User: The target is a TubC N-terminal docking domain-containing protein from Aquabacterium sp.: MDDFFALPAFKPQDALVNLRRQLRELKLTERAGGELVRFELAGDTVVELKAEADAIAARIARRPARTPEWDSRRIASSADLRAFADDAKKRVSRWAEDRD

The starting antibody Fv, numbered sequentially along each chain, is: VH: QVQLVQSGGEVKKPGASVKVSCKASGYTFTSYYISWVRQAPGQGLEWMGWIVPSYGITNYEQKFQGRVTMTTDTSTGTAYMELRSLTSDDTAVYYCARLDFGASSSNFIDAFDVWGQGTTVTVSS VL: DIQLTQSPDSLAVSLGERATINCKSSQSLYLEVDQKSELAWYQQKPGQPPKLLIYWASNRFSGVPDRFSGSGSGTDFTLTISSLQAEDVAVYYCQQNYLSPYTFGGGTKVDIK

Computed backbone of the complex, before any changes:
Amino acid sequence: MDDFFALPAFKPQDALVNLRRQLRELKLTERAGGELVRFELAGDTVVELKAEADAIAARIARRPARTPEWDSRRIASSADLRAFADDAKKRVSRWAEDRD
Amino acid sequence: QVQLVQSGGEVKKPGASVKVSCKASGYTFTSYYISWVRQAPGQGLEWMGWIVPSYGITNYEQKFQGRVTMTTDTSTGTAYMELRSLTSDDTAVYYCARLDFGASSSNFIDAFDVWGQGTTVTVSS
Amino acid sequence: DIQLTQSPDSLAVSLGERATINCKSSQSLYLEVDQKSELAWYQQKPGQPPKLLIYWASNRFSGVPDRFSGSGSGTDFTLTISSLQAEDVAVYYCQQNYLSPYTFGGGTKVDIK
Repeated sequence: MDDFFALPAFKPQDALVNLRRQLRELKLTERAGGELVRFELAGDTVVELKAEADAIAARIARRPARTPEWDSRRIASSADLRAFADDAKKRVSRWAEDRD
Repeated sequence: QVQLVQSGGEVKKPGASVKVSCKASGYTFTSYYISWVRQAPGQGLEWMGWIVPSYGITNYEQKFQGRVTMTTDTSTGTAYMELRSLTSDDTAVYYCARLDFGASSSNFIDAFDVWGQGTTVTVSS
Repeated sequence: DIQLTQSPDSLAVSLGERATINCKSSQSLYLEVDQKSELAWYQQKPGQPPKLLIYWASNRFSGVPDRFSGSGSGTDFTLTISSLQAEDVAVYYCQQNYLSPYTFGGGTKVDIK
């Protein structure tokens, strides 16, 4: 019974609850949109999330705007979720600095 | 059986550090946040921070930032909280508690549903 | 930070009578996606960890007696014990998970008169 190690399967619905909490911590305003979850900064949507069968489909704005350019992400692992959360934190910090 | 079992009480001198463990069993450890909450004698409950075991993401209350470190060992299902530069104001019972993600929308519990038994840390000169 | 203000600080109630505890939040705890307010109630007896009573403001946790009920939404919340029993002597805390720091109310001590 050596090296019997299995990583937990990625559960998109559980991961979405977790990611939503982390995005709220960035002072983004959560909005409902059916199965789509939106996060706003000063009225502009900057993140959109949707749980799918095996992943979270995510997109994040390059800069806040009414019609922003989007970067799309597929979140299918805990590593993907951490990378997305870190990226969101960096972008929000940068956008706050740009407003000065 | 879902439970969180904490390490035993400790007596420390000012300036020392303490590391409290919280062993989880009976559930998928990586599916819940672990929070640390403390209670000074005769006082209310004070949230210290949380860690997401599967992602390694931490969030600390401002007053503990710089003196607290929360970690996990997912291979053993154990969470740790280390508090450094102790003063007598840190004398308290320290609890770990899990925060439910929700298995489904109908069963989602957005609260601390399971708590450890508490670890008494006494800081005296 | 979200401040939770409980009232009263202490309450003495005759056995079998109603106890009412209020919690006011400095900002709304309502989540649009879940259509629920992110407030919980805990009971803590001497020498014990807190125990969950109510989550999402009004949902009774598994195993909690029917005499405990929660109500309210947004900023104003109430815990009601419809018929106080001897084993209900404890301190009761409201708590929010809406935004860190995940603050607790100051507690309400309930005793038998």

Expert: All structures and binding outcomes here are computed predictions, not measurements.

User: The first round puts aspartate in place of VH Ser54, phenylalanine in place of VH Tyr55 and valine in place of VH Phe108. Can this variant out-bind the starting template?

Expert: No, it is predicted to fall far short. In the template, VH Tyr55 rests against target Asn18, Ser78 and Leu81, and VH Phe108 against target Val17. The variant has no reliable pose, so the cause is unclear.

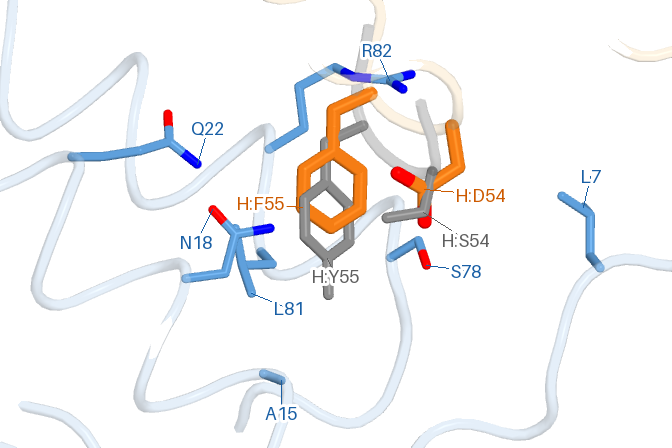
VH Phe55 and Asp54 near target Asn18 and Ser78, with old side chains gray, new ones orange and target residues blue. Throughout, dashed lines are the polar contacts of just the one model drawn; the text counts only contacts that most of the models share.

User: Might glycine in place of VH Tyr33, glutamate in place of VH Leu99 and threonine in place of VH Phe101 weaken binding?

Expert: No, predicted binding is similar, and the template stays. Ring packing on target Asp14, Asn18 and Arg21 fades, and VL Glu38 loses its salt bridges. VH Glu99 pairs with target Arg21, perhaps compensating.

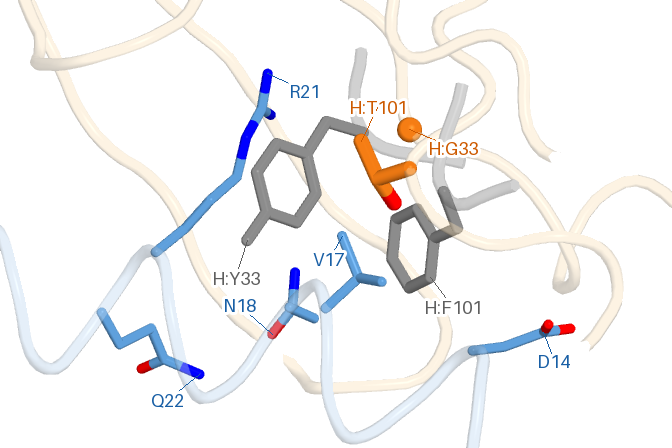
VH Thr101 and Gly33 with target Asp14, Asn18 and Arg21.

User: Characterise the effect of threonine in place of VH Ser54, proline in place of VL Tyr98 and aspartate in place of VL Ser100.

Expert: Very unfavourable: predicted binding suffers, and no dependable pose emerges. VL Ser100 hydrogen-bonds to target Glu25, which may repel an aspartate. Proline could also distort the backbone that bonds to target Arg24.

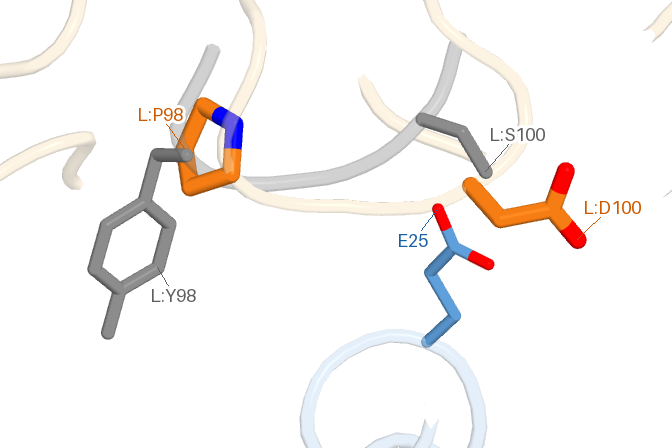
VL Asp100 and Pro98 with target Glu25.

User: Evaluate asparagine in place of VH Val52, arginine in place of VH Ile57 and leucine in place of VH Asp110.

Expert: Predicted affinity drops sharply, leaving the pose uncertain. Leucine cannot reproduce the salt bridge from VH Asp110 to target Arg21, though losing VH Ile57's packing on target Gln22 may also matter.

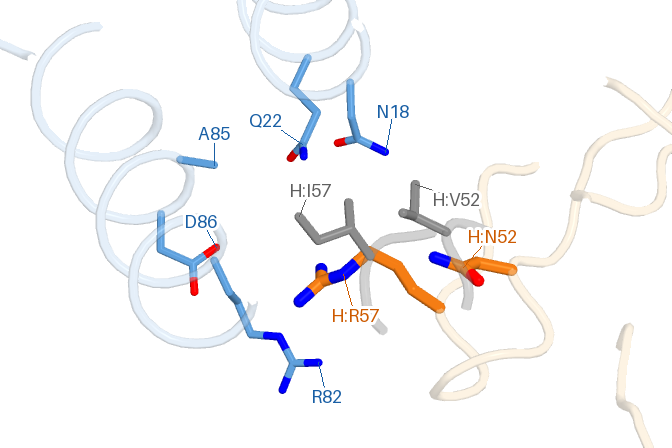
VH Arg57 and Asn52 near target Asn18, Gln22 and Arg82.

User: With glutamate in place of VH Tyr55, leucine in place of VL Tyr98 and arginine in place of VL Leu99, can the variant beat the template?

Expert: Yes, in the prediction, and it becomes the template. VH Glu55 trades the ring's contacts for a hydrogen bond to target Asn18, while both new VL residues only brush the target. An acid may suit the neighbourhood of target Arg82, but no replacement can be credited alone.

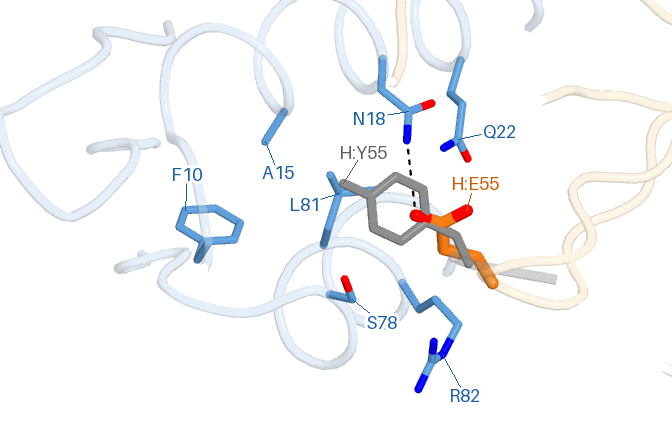
VH Glu55 among target Asn18, Ser78, Leu81 and Arg82.

User: Might serine in place of VH Phe29, valine in place of VH Thr58 and histidine in place of VL Asp34 give poorer binding?

Expert: Yes, poorer binding is expected. VL His34 packs and hydrogen-bonds with target Arg20, but gives up the salt bridge, a plausible cost. Neither VH position makes steady contact, yet hydrogen bonds to target Glu25 and Ala32 also disappear.

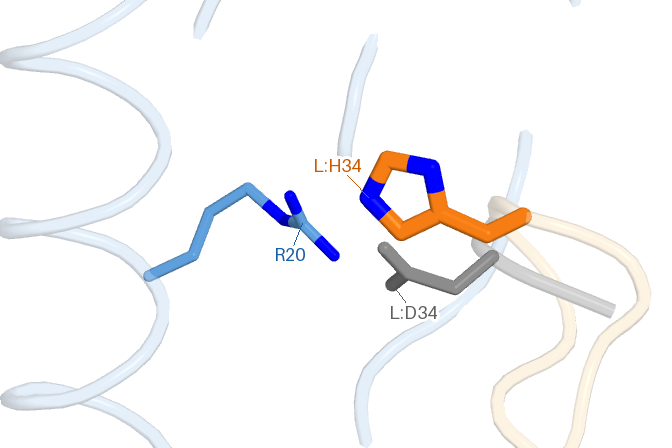
VL His34 beside target Arg20.

User: How would you characterise serine in place of both VH Asn59 and VL Asp34?

Expert: As strongly unfavourable for predicted binding, with no trustworthy pose. Serine may be too short to keep VH Asn59's hydrogen bond to target Glu25, and it lacks VL Asp34's charge for target Arg20.

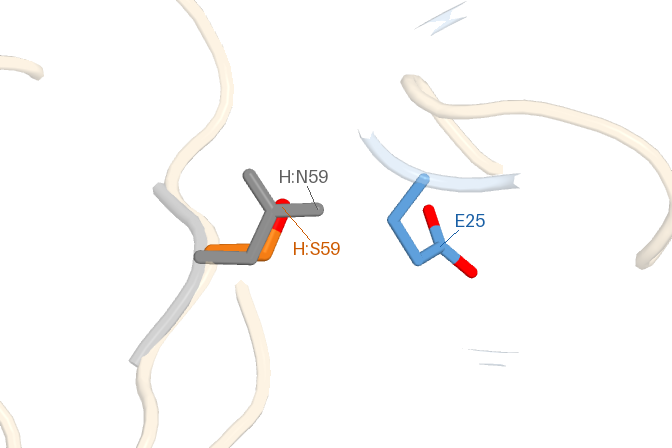
VH Ser59, overlaid on the template's pose, near target Glu25.

User: What happens to affinity with serine in place of VL Glu32, arginine in place of VL Val33 and aspartate in place of VL Asn97?

Expert: Modelled affinity falls steeply, and the pose is unresolved. VL Glu32 normally pairs with target Arg31, while VL Val33 nestles against target Arg20, Glu30 and Ala32. Removing that acid and inserting a long cation probably suits this arginine-rich patch poorly.

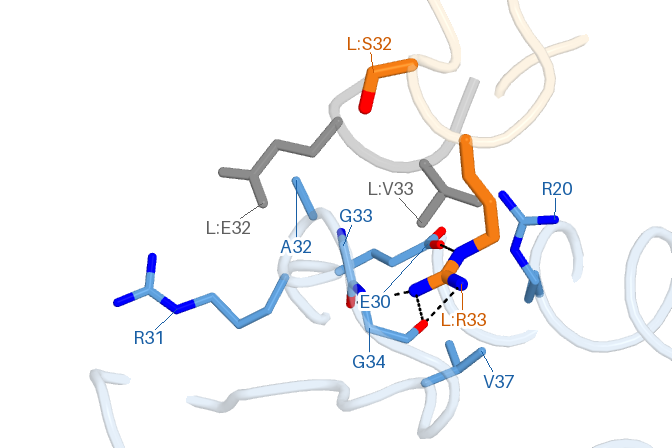
VL Arg33 and Ser32 near target Arg20, Glu30, Arg31 and Ala32.

User: Can proline in place of VH Glu55, with asparagine in place of VH Asp110, outdo the template?

Expert: No, it is expected to trail badly, and it cannot be placed reliably. Proline cannot supply VH Glu55's side-chain bond to target Asn18. Asparagine resembles aspartate in shape but is neutral, so target Arg21 would lose a charged partner.

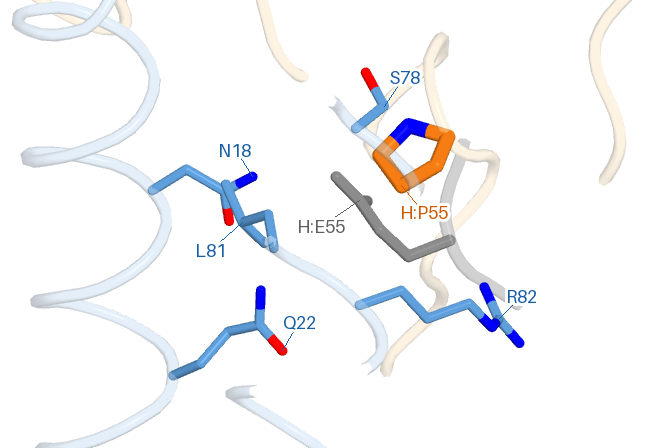
VH Pro55 near target Asn18 and Arg82.

User: Might isoleucine in place of VL Leu98 and asparagine in place of VL Ser100 bind less well?

Expert: Yes, weaker binding is predicted. VL Ile98 gains a backbone hydrogen bond to target Arg24, but VL Asn100 holds target Glu25 only through a backbone bond. Serine's small hydroxyl seems the better partner for that carboxylate.

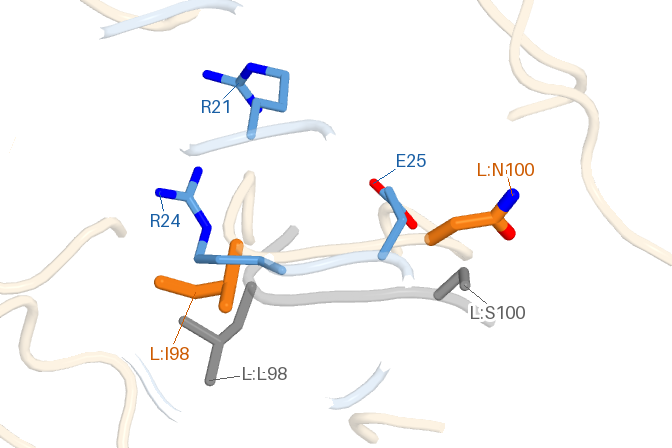
VL Asn100 and Ile98 with target Arg21, Arg24 and Glu25.

User: Characterise tyrosine in place of VH Phe108, together with aspartate in place of VL Glu38.

Expert: Favourable: predicted binding improves, making this the template. VH Tyr108 keeps the packing on target Val17 and adds a hydrogen bond to target Arg20. The shorter VL Asp38 gives up salt bridges to target Arg21 and Arg24, so those appear dispensable. Either replacement could be responsible.

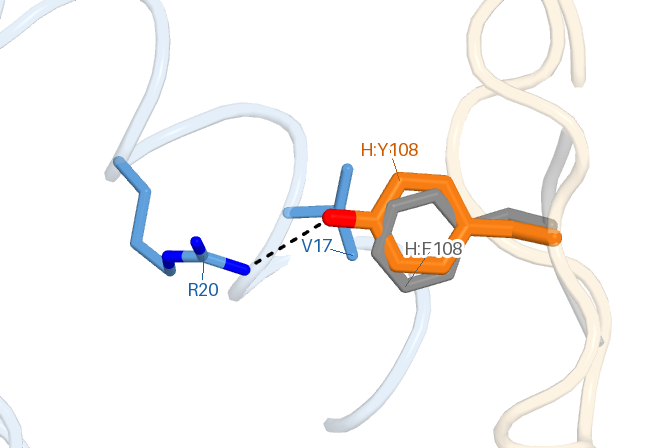
VH Tyr108 with target Val17 and Arg20, the old binder overlaid on the new pose.

User: Evaluate arginine in place of VH Leu99 and lysine in place of VL Leu98.

Expert: Computed affinity decreases greatly, with no convincing pose. In the template these leucines lie against target Arg21 and Arg24 respectively, so the new positive charges probably meet repulsion.

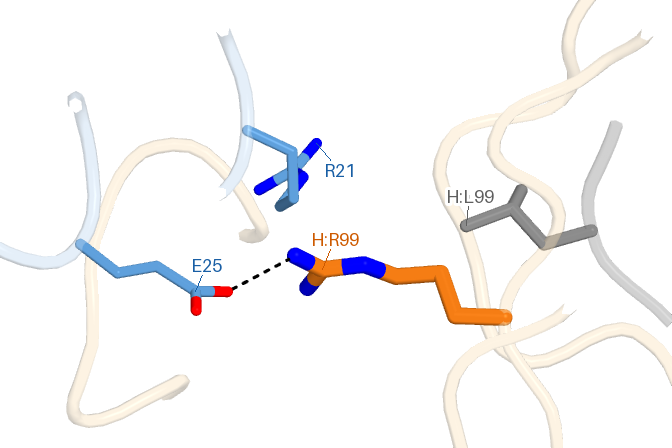
VH Arg99 near target Arg21 and Glu25.

User: Can tryptophan in place of VH Tyr27, with isoleucine in place of both VH Val52 and VH Gly102, out-bind the template?

Expert: Yes, it is predicted to, and it takes over as template. VH Ile102 packs against target Asp14, which glycine only grazed, and VH Ser104 gains a hydrogen bond there. That may explain the gain, although VH Tyr108 loses its bond to target Arg20. VH Trp27 makes no steady contact, and VH Ile52, like valine, just skims target Asn18 and Gln22.

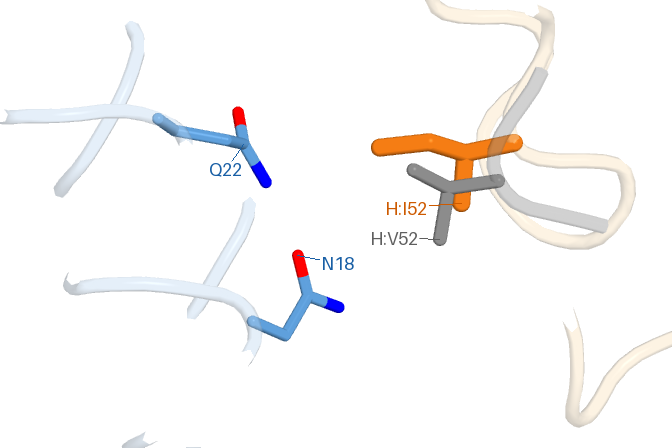
VH Ile52 near target Asn18 and Gln22.

User: Might phenylalanine in place of VH Ile57, leucine in place of VH Phe101 and glycine in place of VH Asp110 impair binding?

Expert: Yes, much poorer binding is expected. The three respectively give up packing on target Arg82, packing on target Val17 and the salt bridge to target Arg21. VH Ser104 also lets go of target Asp14.

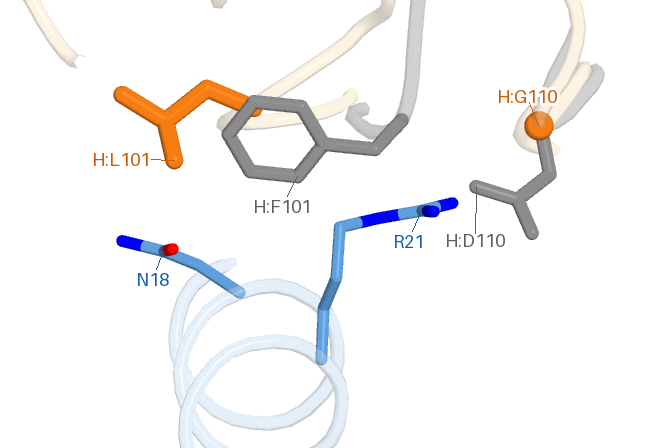
VH Leu101 and Gly110 with target Asn18 and Arg21, the old binder overlaid on the new pose.

User: Characterise lysine in place of VH Tyr33 and arginine in place of VH Ile102.

Expert: Highly unfavourable for modelled binding. VH Lys33 loses the contacts with target Asn18 and brings positive charge close to target Arg21. Glycine was tolerated here in the second round, so repulsion may matter more than the missing ring. VH Arg102 hardly reaches target Asp14 and forms no salt bridge.

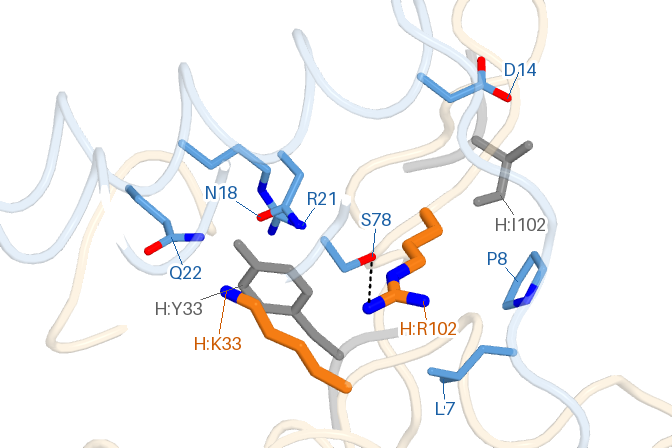
VH Lys33 and Arg102 with target Asp14, Asn18 and Arg21.

User: Evaluate isoleucine in place of VH Phe101, aspartate in place of VL Leu31 and phenylalanine in place of VL Glu32.

Expert: Predicted affinity decreases heavily. VL Phe32 forfeits the salt bridge to target Arg31 and the bond to target Ala32's backbone. VL Asp31 swaps packing on target Arg24 for pairing with target Arg20, but sits near the like-charged target Glu30. VH Ile101 keeps target Val17 and loses target Asn18.

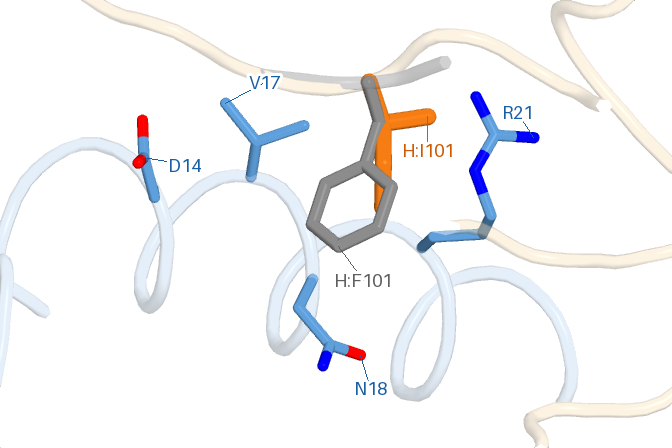
VH Ile101 with target Val17 and Asn18.

User: Which design is best overall, and what does this target want?

Expert: The template from round thirteen is predicted to bind far better than the start, with moderate confidence in its interface. It carries VH Trp27, Ile52, Glu55, Ile102 and Tyr108, and VL Asp38, Leu98 and Arg99: VH: QVQLVQSGGEVKKPGASVKVSCKASGWTFTSYYISWVRQAPGQGLEWMGWIIPSEGITNYEQKFQGRVTMTTDTSTGTAYMELRSLTSDDTAVYYCARLDFIASSSNYIDAFDVWGQGTTVTVSS VL: DIQLTQSPDSLAVSLGERATINCKSSQSLYLEVDQKSDLAWYQQKPGQPPKLLIYWASNRFSGVPDRFSGSGSGTDFTLTISSLQAEDVAVYYCQQNLRSPYTFGGGTKVDIK

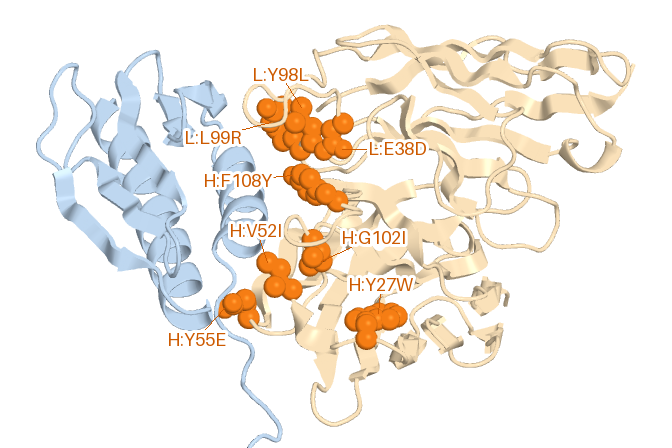
The final complex, with the target pale blue, the binder pale orange and changed side chains as orange spheres.

Replacements always came in groups, so individual preferences are inferences. The predictions favour acids facing the target's arginines: VH Asp110 for Arg21, VL Asp34 for Arg20 and VL Glu32 for Arg31. Target Glu25 suits neutral hydrogen-bond donors, namely VL Ser100, VL Tyr102 and VH Asn59.

They also favour hydrophobic packing, with VH Ile102 on target Asp14, the rings of VH Phe101 and Tyr108 on target Val17, VL Val33 against target Ala32 and Val37, and VL Leu31 and Leu98 along target Arg24. VH Tyr33 bonds to target Asn18 but appears more negotiable.

The predictions argue against neutralising those three acids, putting an acid at VL position 100, or adding positive charge at VH positions 33 and 99 or VL positions 33 and 98, beside the target's arginines.